Interviewer: How does a binder grip a surface where aromatic rings, which favor burial, lie among acidic groups that need water or polar partners? That is the problem at this site on a HAF family extracellular repeat protein from Paraburkholderia.

The target is: MKRANDARFPGDGGTYVFLVAILGPDSDAPVSAEAYSLGNDGQAAGTTFVNYEGQSWPVGAQWLNGALTSTLPPPNHTTFWGIKDGLVAVGSMTTNNYTTESAIVVDTGSVTDLSALVGPNSWAADVNDQGLVCGGSTNGEGFLYSVPANRLVTTVSTLNLAAACTL

The starting nanobody is: QVQLQESGGGLVQAGGSLRLSCAASGSTSGIYRYGWYRQAPGKEREFVAGIYRGGPTFYADSVKGRFTISRDNDTVYLQMNSLKPEDTAVYYCAALTRDKGAIGGPRRYWGQGTQVTVSS

This is the structural model for those sequences.
Amino acid sequence: MKRANDARFPGDGGTYVFLVAILGPDSDAPVSAEAYSLGNDGQAAGTTFVNYEGQSWPVGAQWLNGALTSTLPPPNHTTFWGIKDGLVAVGSMTTNNYTTESAIVVDTGSVTDLSALVGPNSWAADVNDQGLVCGGSTNGEGFLYSVPANRLVTTVSTLNLAAACTL
Amino acid sequence: QVQLQESGGGLVQAGGSLRLSCAASGSTSGIYRYGWYRQAPGKEREFVAGIYRGGPTFYADSVKGRFTISRDNDTVYLQMNSLKPEDTAVYYCAALTRDKGAIGGPRRYWGQGTQVTVSS
């Protein structure tokens, strides 16, 4: 059962803007942030911005009950598209001088770049309660990857990826 | 489906300025990042500047302090000042969206490009 307060704004094809009283580690001020996935027990994941080298830098972020709990470090631009719990989140990382995306899985603080397994223009779209990750690539194939097994389970046609993401 | 149309390219003397525009149309509400990229002959396409829906901007080191990206609704601009011959390239607008028709993943759309030529 997922329990989280969120506000969803109409106007995009799959992006949810998550407006809560989001507090940074040492700040009362809300930060601009977008949550794209809700996980178990009030977990959320998406993108926030951190100050790095004098610029606002987009990084994958996780929240618990509206409080920021972690961010991926710069210098890569990262986004979470799916979350299982406070330990496992999945998404994409901008690579190759910001021209491509790589599918990533984060498990207990450890980042795995799946591009060597699934191709250089790839993304991880969601993860289920069993740690099964679904994603795709511009090569036209979807994939399933198991976090517990730490391996690619299969590849699927892009026509079947939606079904794979509901397992 | 997003369509992007660049304009504002042309020939300019070194030290001069140009302003590029990119008009987005179609299903634009899902766009969360716009970017400008460029490709010189014989080179790979490289990132120039980006702007996120929430407002934050980001620049390649080679253009920081000279180029400014901005957005007004579905139109994105690149103000290019102090242009150098090495800025000569085809400039492409790009949009990154989470398309409902795609499995929740990012989708990148490209314009056709506009030529910028900086003479010495």

Designer: Every structure and binding outcome here is a computational prediction, not a measurement. Numbering runs sequentially along each chain, without an antibody scheme.

Interviewer: What does the nanobody mutant p.Ser29Gln + p.Arg53His + p.Ile103Ser + p.Arg108Lys do?

Designer: In CDR1, Ser29 grazes target Asp12. Arg53 in CDR2 and Arg108 in CDR3 form salt bridges with target Glu34 and Glu101 respectively, and Ile103 in CDR3 rests against target Leu161 and Cys165. Predicted affinity holds steady. The pose shifts and those bridges disappear, although His53 still meets Glu34, so they may be dispensable.

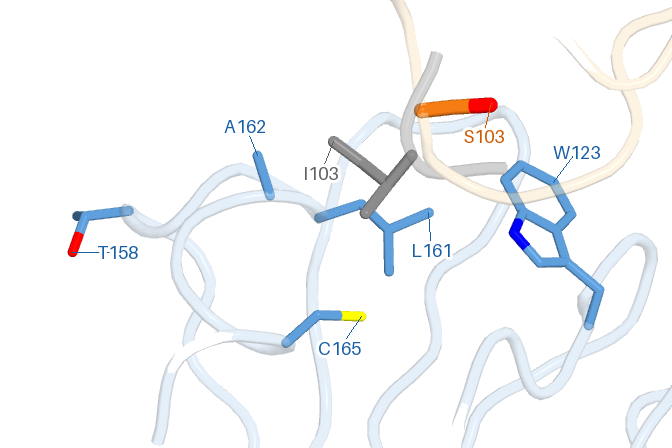
The p.Ile103Ser change near target Leu161 and Cys165, with the old side chain gray, the new one orange and target residues blue. Dashes in these pictures mark polar contacts in a single prediction; only those that persist from model to model count as bonds in the text.

Interviewer: Back on the starting design, what about p.Gly104Arg?

Designer: This CDR3 glycine brushes target Trp81. The change is predicted to be harmless. Arg104 makes a backbone hydrogen bond to target Trp123, perhaps offset by binder Pro56 leaving target Ser56.

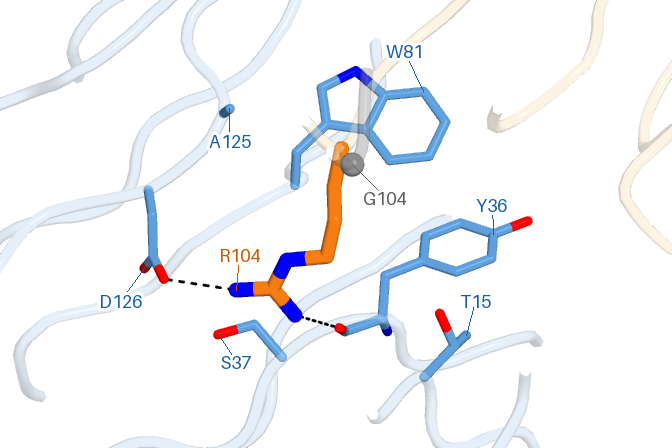
The p.Gly104Arg change with target Trp81, Ala125 and Asp126.

Interviewer: And p.Arg53Asn + p.Tyr59Leu?

Designer: In CDR2, Arg53 pairs with target Glu34, and the backbone of Tyr59 bonds to target Gln55. Binding is expected to stay similar. Asn53 hardly reaches Glu34, while Leu59 keeps the bond, which presumably needs no particular side chain.

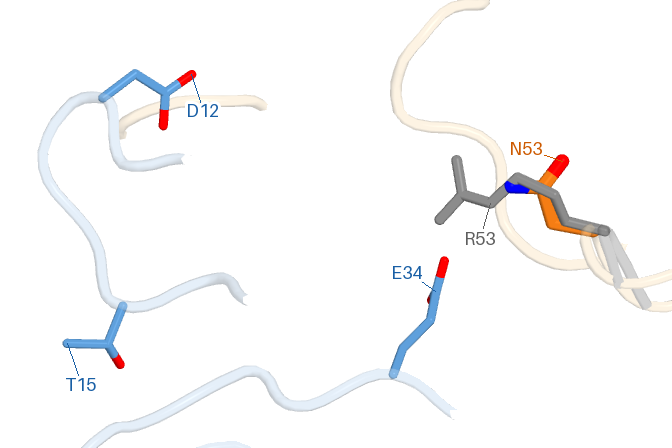
The p.Arg53Asn change with target Asp12, Thr15 and Glu34.

Interviewer: What of p.Ser29Lys + p.Gly30Tyr + p.Arg53Asn + p.Ile103Val?

Designer: Ser29 and Gly30 skim target Asp12, while Arg53 and Ile103 have their original partners. Predicted affinity scarcely moves, so the start remains the current lead. Neither new CDR1 residue holds a contact, Asn53 hydrogen-bonds to target Glu34, and Val103 only grazes the target. Gains and losses may cancel.

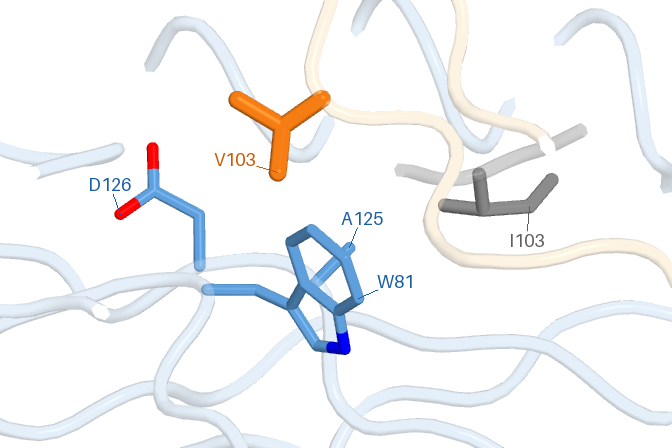
The p.Ile103Val change near target Trp81 and Ala125, with the old binder laid onto the new pose.

Interviewer: How does p.Pro106Met fare?

Designer: Pro106 in CDR3 lies against target Trp81 and Trp123. This mutant is predicted to strengthen binding and becomes the current lead. Met106 keeps both partners as the pose shifts, and binder Lys100 gains a salt bridge to target Asp126. A longer, flexible nonpolar side chain may let the loop settle better.

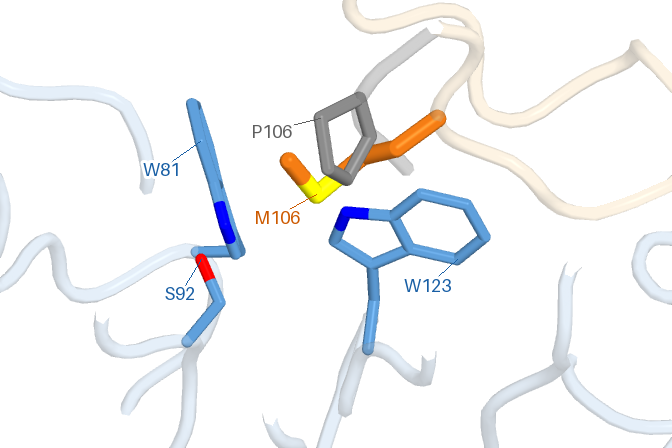
The p.Pro106Met change with target Trp81, Ser92 and Trp123.

Interviewer: What happens with p.Gly54Asp?

Designer: The backbone of this CDR2 glycine bonds to target Ser32. Predicted affinity decreases. Asp54 sits against Ser32 but brings its negative charge close to target Glu34, making repulsion the likely cause.

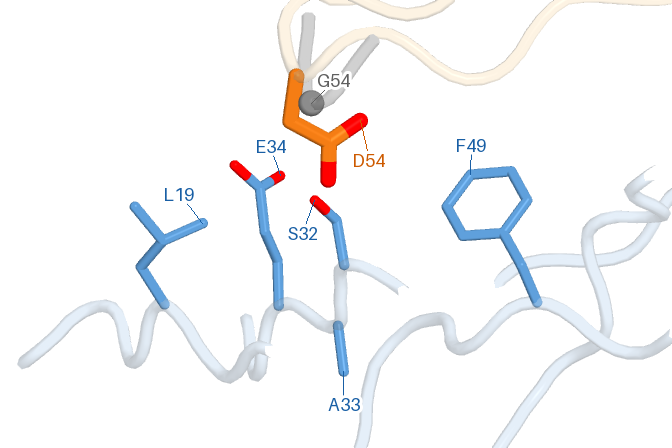
The p.Gly54Asp change with target Ser32, Glu34 and Phe49.

Interviewer: And p.Arg98Leu?

Designer: Arg98 in CDR3 leans on target Trp81, hydrogen-bonds to the backbones of target Trp81 and Ala125, and uses its own backbone to bond target Thr15. No real effect on affinity is expected. Leu98 contacts Trp81 and Trp123, apparently trading polar bonds for comparable nonpolar contact.

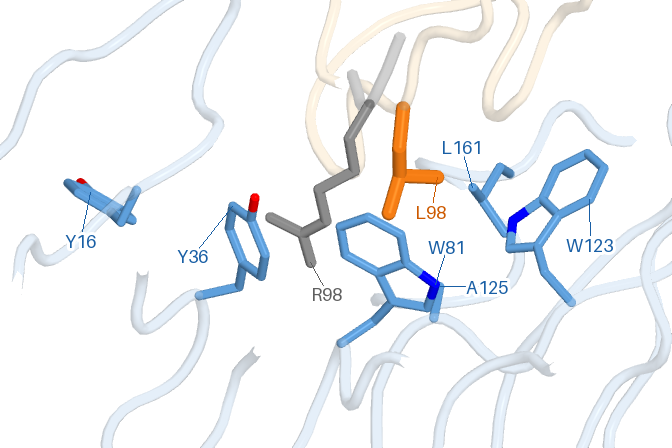
The p.Arg98Leu change with target Trp81, Trp123 and Ala125.

Interviewer: What about p.Met106Leu?

Designer: Met106 rests on target Trp81 and Trp123. The swap is predicted to be neutral, so methionine stays. Leucine touches both rings, which seems sufficient even though the pose shifts and binder Lys100 loses its salt bridge.

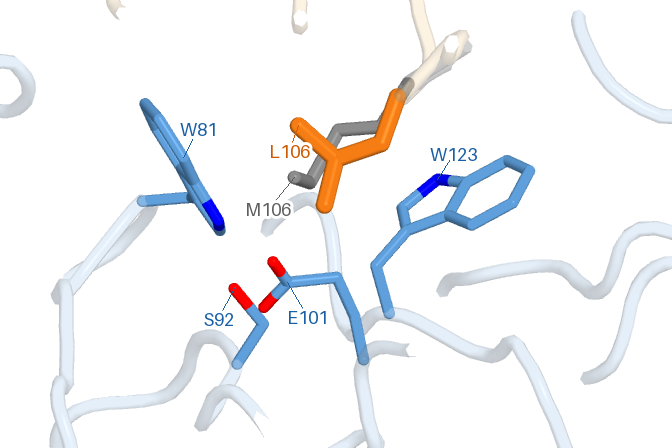
The p.Met106Leu change with target Trp81, Glu101 and Trp123.

Interviewer: And p.Arg98Phe?

Designer: Arg98 still has its hydrogen bonds and its contact with target Trp81. Predicted affinity increases, and this mutant becomes the current lead. Phe98 nestles against target Trp81, Trp123 and Ala125. Since leucine only breaks even, the broad aromatic ring probably fits this patch better.

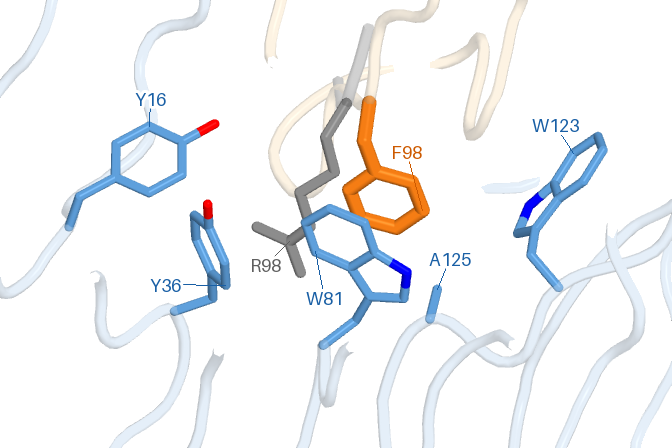
The p.Arg98Phe change with target Trp81, Trp123 and Ala125.

Interviewer: What does p.Gly104Arg do on this background?

Designer: Gly104 now lightly touches target Trp123 and Leu161. Predicted binding is essentially unchanged. Arg104 bonds through its backbone to Trp123, pairs with target Asp126 and meets target Cys165. Binder Lys100 loses its packing against Asp126, which may offset the gain.

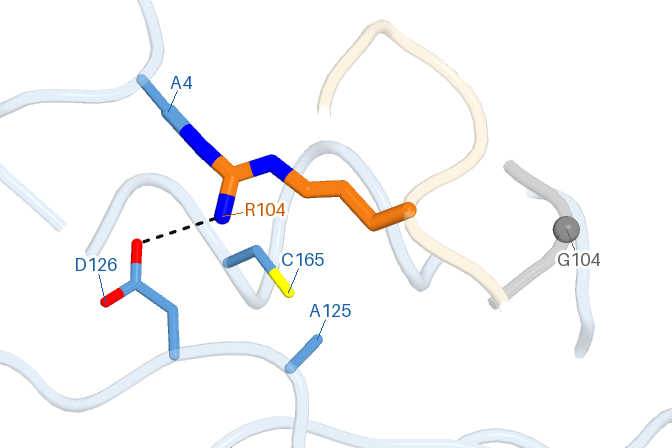
The p.Gly104Arg change near target Asp126 and Cys165, with the old binder laid onto the new pose.

Interviewer: And next door, p.Gly105Tyr?

Designer: Gly105 also skims target Trp123 and Leu161. Tyrosine is predicted to be harmless, without helping. It lies against Trp123, but binder Lys100 again loses packing on target Asp126, possibly an even trade.

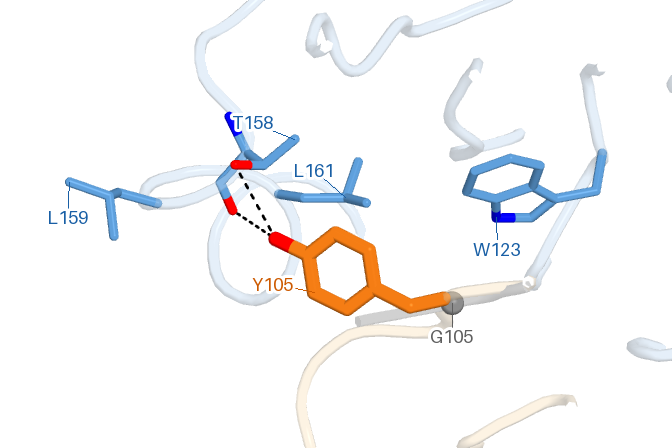
The p.Gly105Tyr change with target Trp123 and Leu161.

Interviewer: How about p.Tyr52Arg + p.Lys100Val + p.Gly104Val + p.Met106Asp?

Designer: Tyr52 in CDR2 contacts target Phe49 and Pro58 and hydrogen-bonds to target His77. Lys100 engages target Asp126 and the backbones of Tyr36 and Trp81. Gly104 makes glancing contact, and Met106 covers target Trp81, Glu101 and Trp123. This mutant is expected to reduce affinity sharply. No reliable pose emerges, so its contacts are unknown. Putting charges against nonpolar patches and removing the lysine could all hurt, but no single change can be blamed.

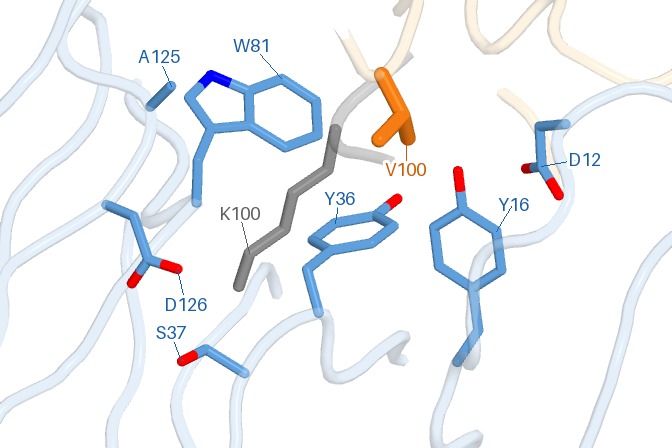
The p.Lys100Val change near target Tyr36, Trp81 and Asp126, with the mutant laid onto the earlier design's pose.

Interviewer: What of p.Ile103Thr + p.Gly105Ile?

Designer: Ile103 now just brushes target Ala162, and Gly105 grazes target Trp123 and Leu161. The pair is expected to enhance affinity and is carried forward. Thr103 stays peripheral, Ile105 presses against Trp123, and binder Lys100 and Gly104 gain hydrogen bonds to target Ala125 and Trp123 respectively. The loop may seat better, though neither change is isolated, and the tyrosine result suggests that touching Trp123 is not enough.

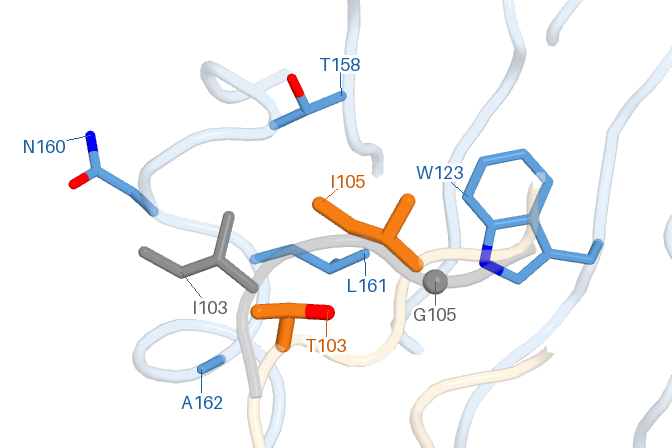
The p.Ile103Thr + p.Gly105Ile changes with target Trp123, Leu161 and Ala162.

Interviewer: And p.Gly54Ser + p.Tyr59Thr?

Designer: Gly54 skims target Ser32 and Glu34, and Tyr59 has its backbone bond to target Gln55. Predicted affinity stays level, so the current lead stands. Thr59 keeps that bond, and the uncharged Ser54 hydrogen-bonds to Glu34. Binder Tyr52 and Arg53 lose polar contacts, including the Glu34 salt bridge, plausibly cancelling the benefit.

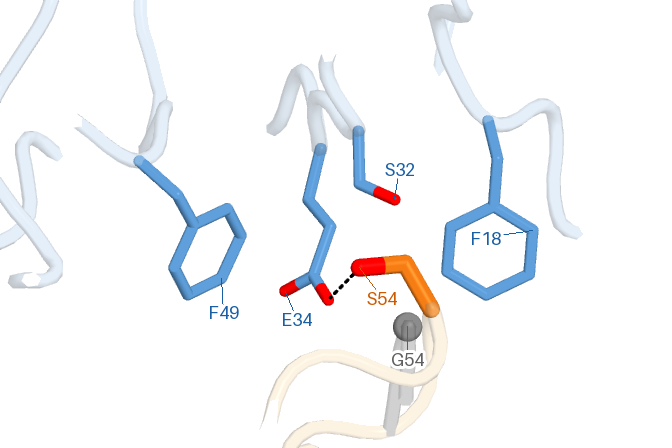
The p.Gly54Ser change with target Ser32, Glu34 and Phe49.

Interviewer: What about p.Gly54Ser + p.Phe58Pro + p.Tyr59Thr + p.Gly104Arg?

Designer: Gly54 and Tyr59 start as before, Phe58 in CDR2 rests on target His77 and Tyr98, and Gly104 bonds through its backbone to target Trp123. The combination is predicted to be helpful and becomes the current lead. Ser54 bonds to target Glu34, Thr59 keeps its bond, and Pro58 fits against target Trp57, Pro58 and His77. Arg104 adds a salt bridge to target Asp126 and lies along the target's helical Leu161, Ala162 and Cys165. Proline is the only previously untried ingredient, but it never appears alone, so the gain may depend on its companions.

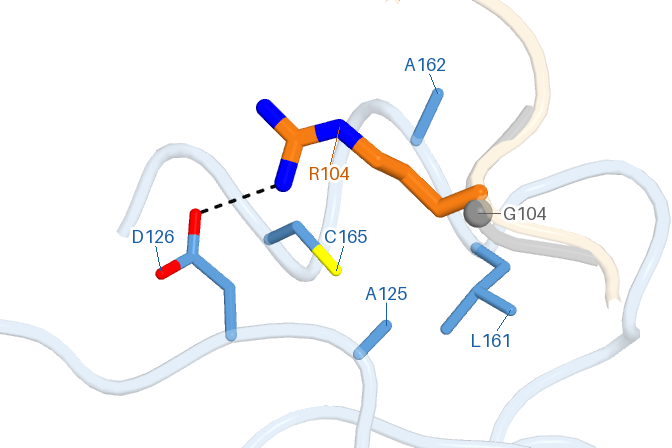
The p.Gly104Arg change with target Asp126, Leu161, Ala162 and Cys165.

Interviewer: How does p.Leu96Ile + p.Asp99Phe fare?

Designer: In CDR3, Leu96 touches target Glu101, while Asp99 has no lasting partner. Binding is predicted to remain much the same. Ile96 hardly reaches Glu101 and Phe99 finds no stable contact, so the added ring probably contributes little.

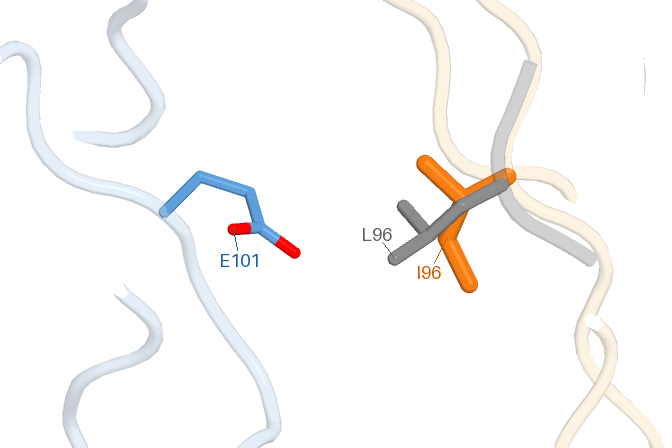
The p.Leu96Ile change with target Glu101.

Interviewer: And p.Leu96Lys?

Designer: Leu96 again starts against target Glu101. Expected affinity neither rises nor falls appreciably. Lys96 forms a salt bridge with Glu101, but binder Phe98 loses contact with target Trp123, perhaps balancing it.

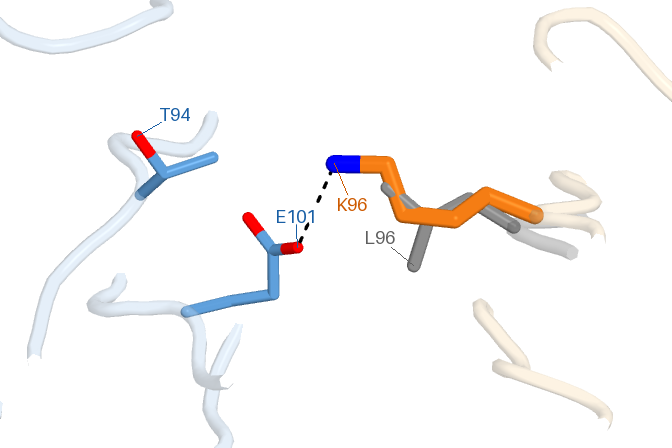
The p.Leu96Lys change with target Thr94 and Glu101.

Interviewer: Which design comes out best overall?

Designer: The one carrying p.Gly54Ser + p.Phe58Pro + p.Tyr59Thr + p.Arg98Phe + p.Ile103Thr + p.Gly104Arg + p.Gly105Ile + p.Pro106Met. Its predicted binding is far stronger than the start's, and its interface is modelled with confidence.

Its sequence is: QVQLQESGGGLVQAGGSLRLSCAASGSTSGIYRYGWYRQAPGKEREFVAGIYRSGPTPTADSVKGRFTISRDNDTVYLQMNSLKPEDTAVYYCAALTFDKGATRIMRRYWGQGTQVTVSS

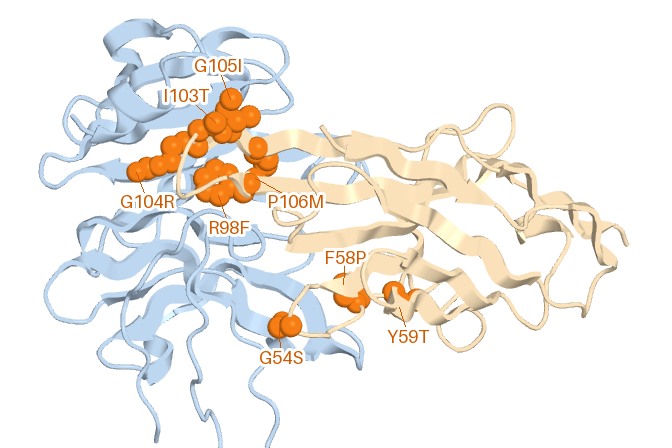
The whole final complex, with the target pale blue, the binder pale orange and side chains that differ from the start as orange spheres.

Interviewer: So what does this target want from a binder?

Designer: The predictions favor nonpolar cover for target Trp81 and Trp123, supplied by an aromatic ring at binder position 98, methionine or leucine at 106, and Ile105 accompanied by Thr103. Beside that patch, the binder's positive Lys100 and Arg104 meet target Asp126.

In CDR2, they favor a combination that puts small, uncharged Ser54 by target Glu34, Tyr52 on target Phe49 and binder Pro58 against target Trp57 and His77. Position 59 works through its backbone and tolerates different side chains. The framework participates too, with Tyr37 and Phe47 against target Tyr98.

They argue against an acid at binder position 54, and against introducing charges at 52 and 106 while putting valines at 100 and 104. An added salt bridge alone brings no predicted gain at 96 or 104, so weigh each new contact against what its neighbors give up.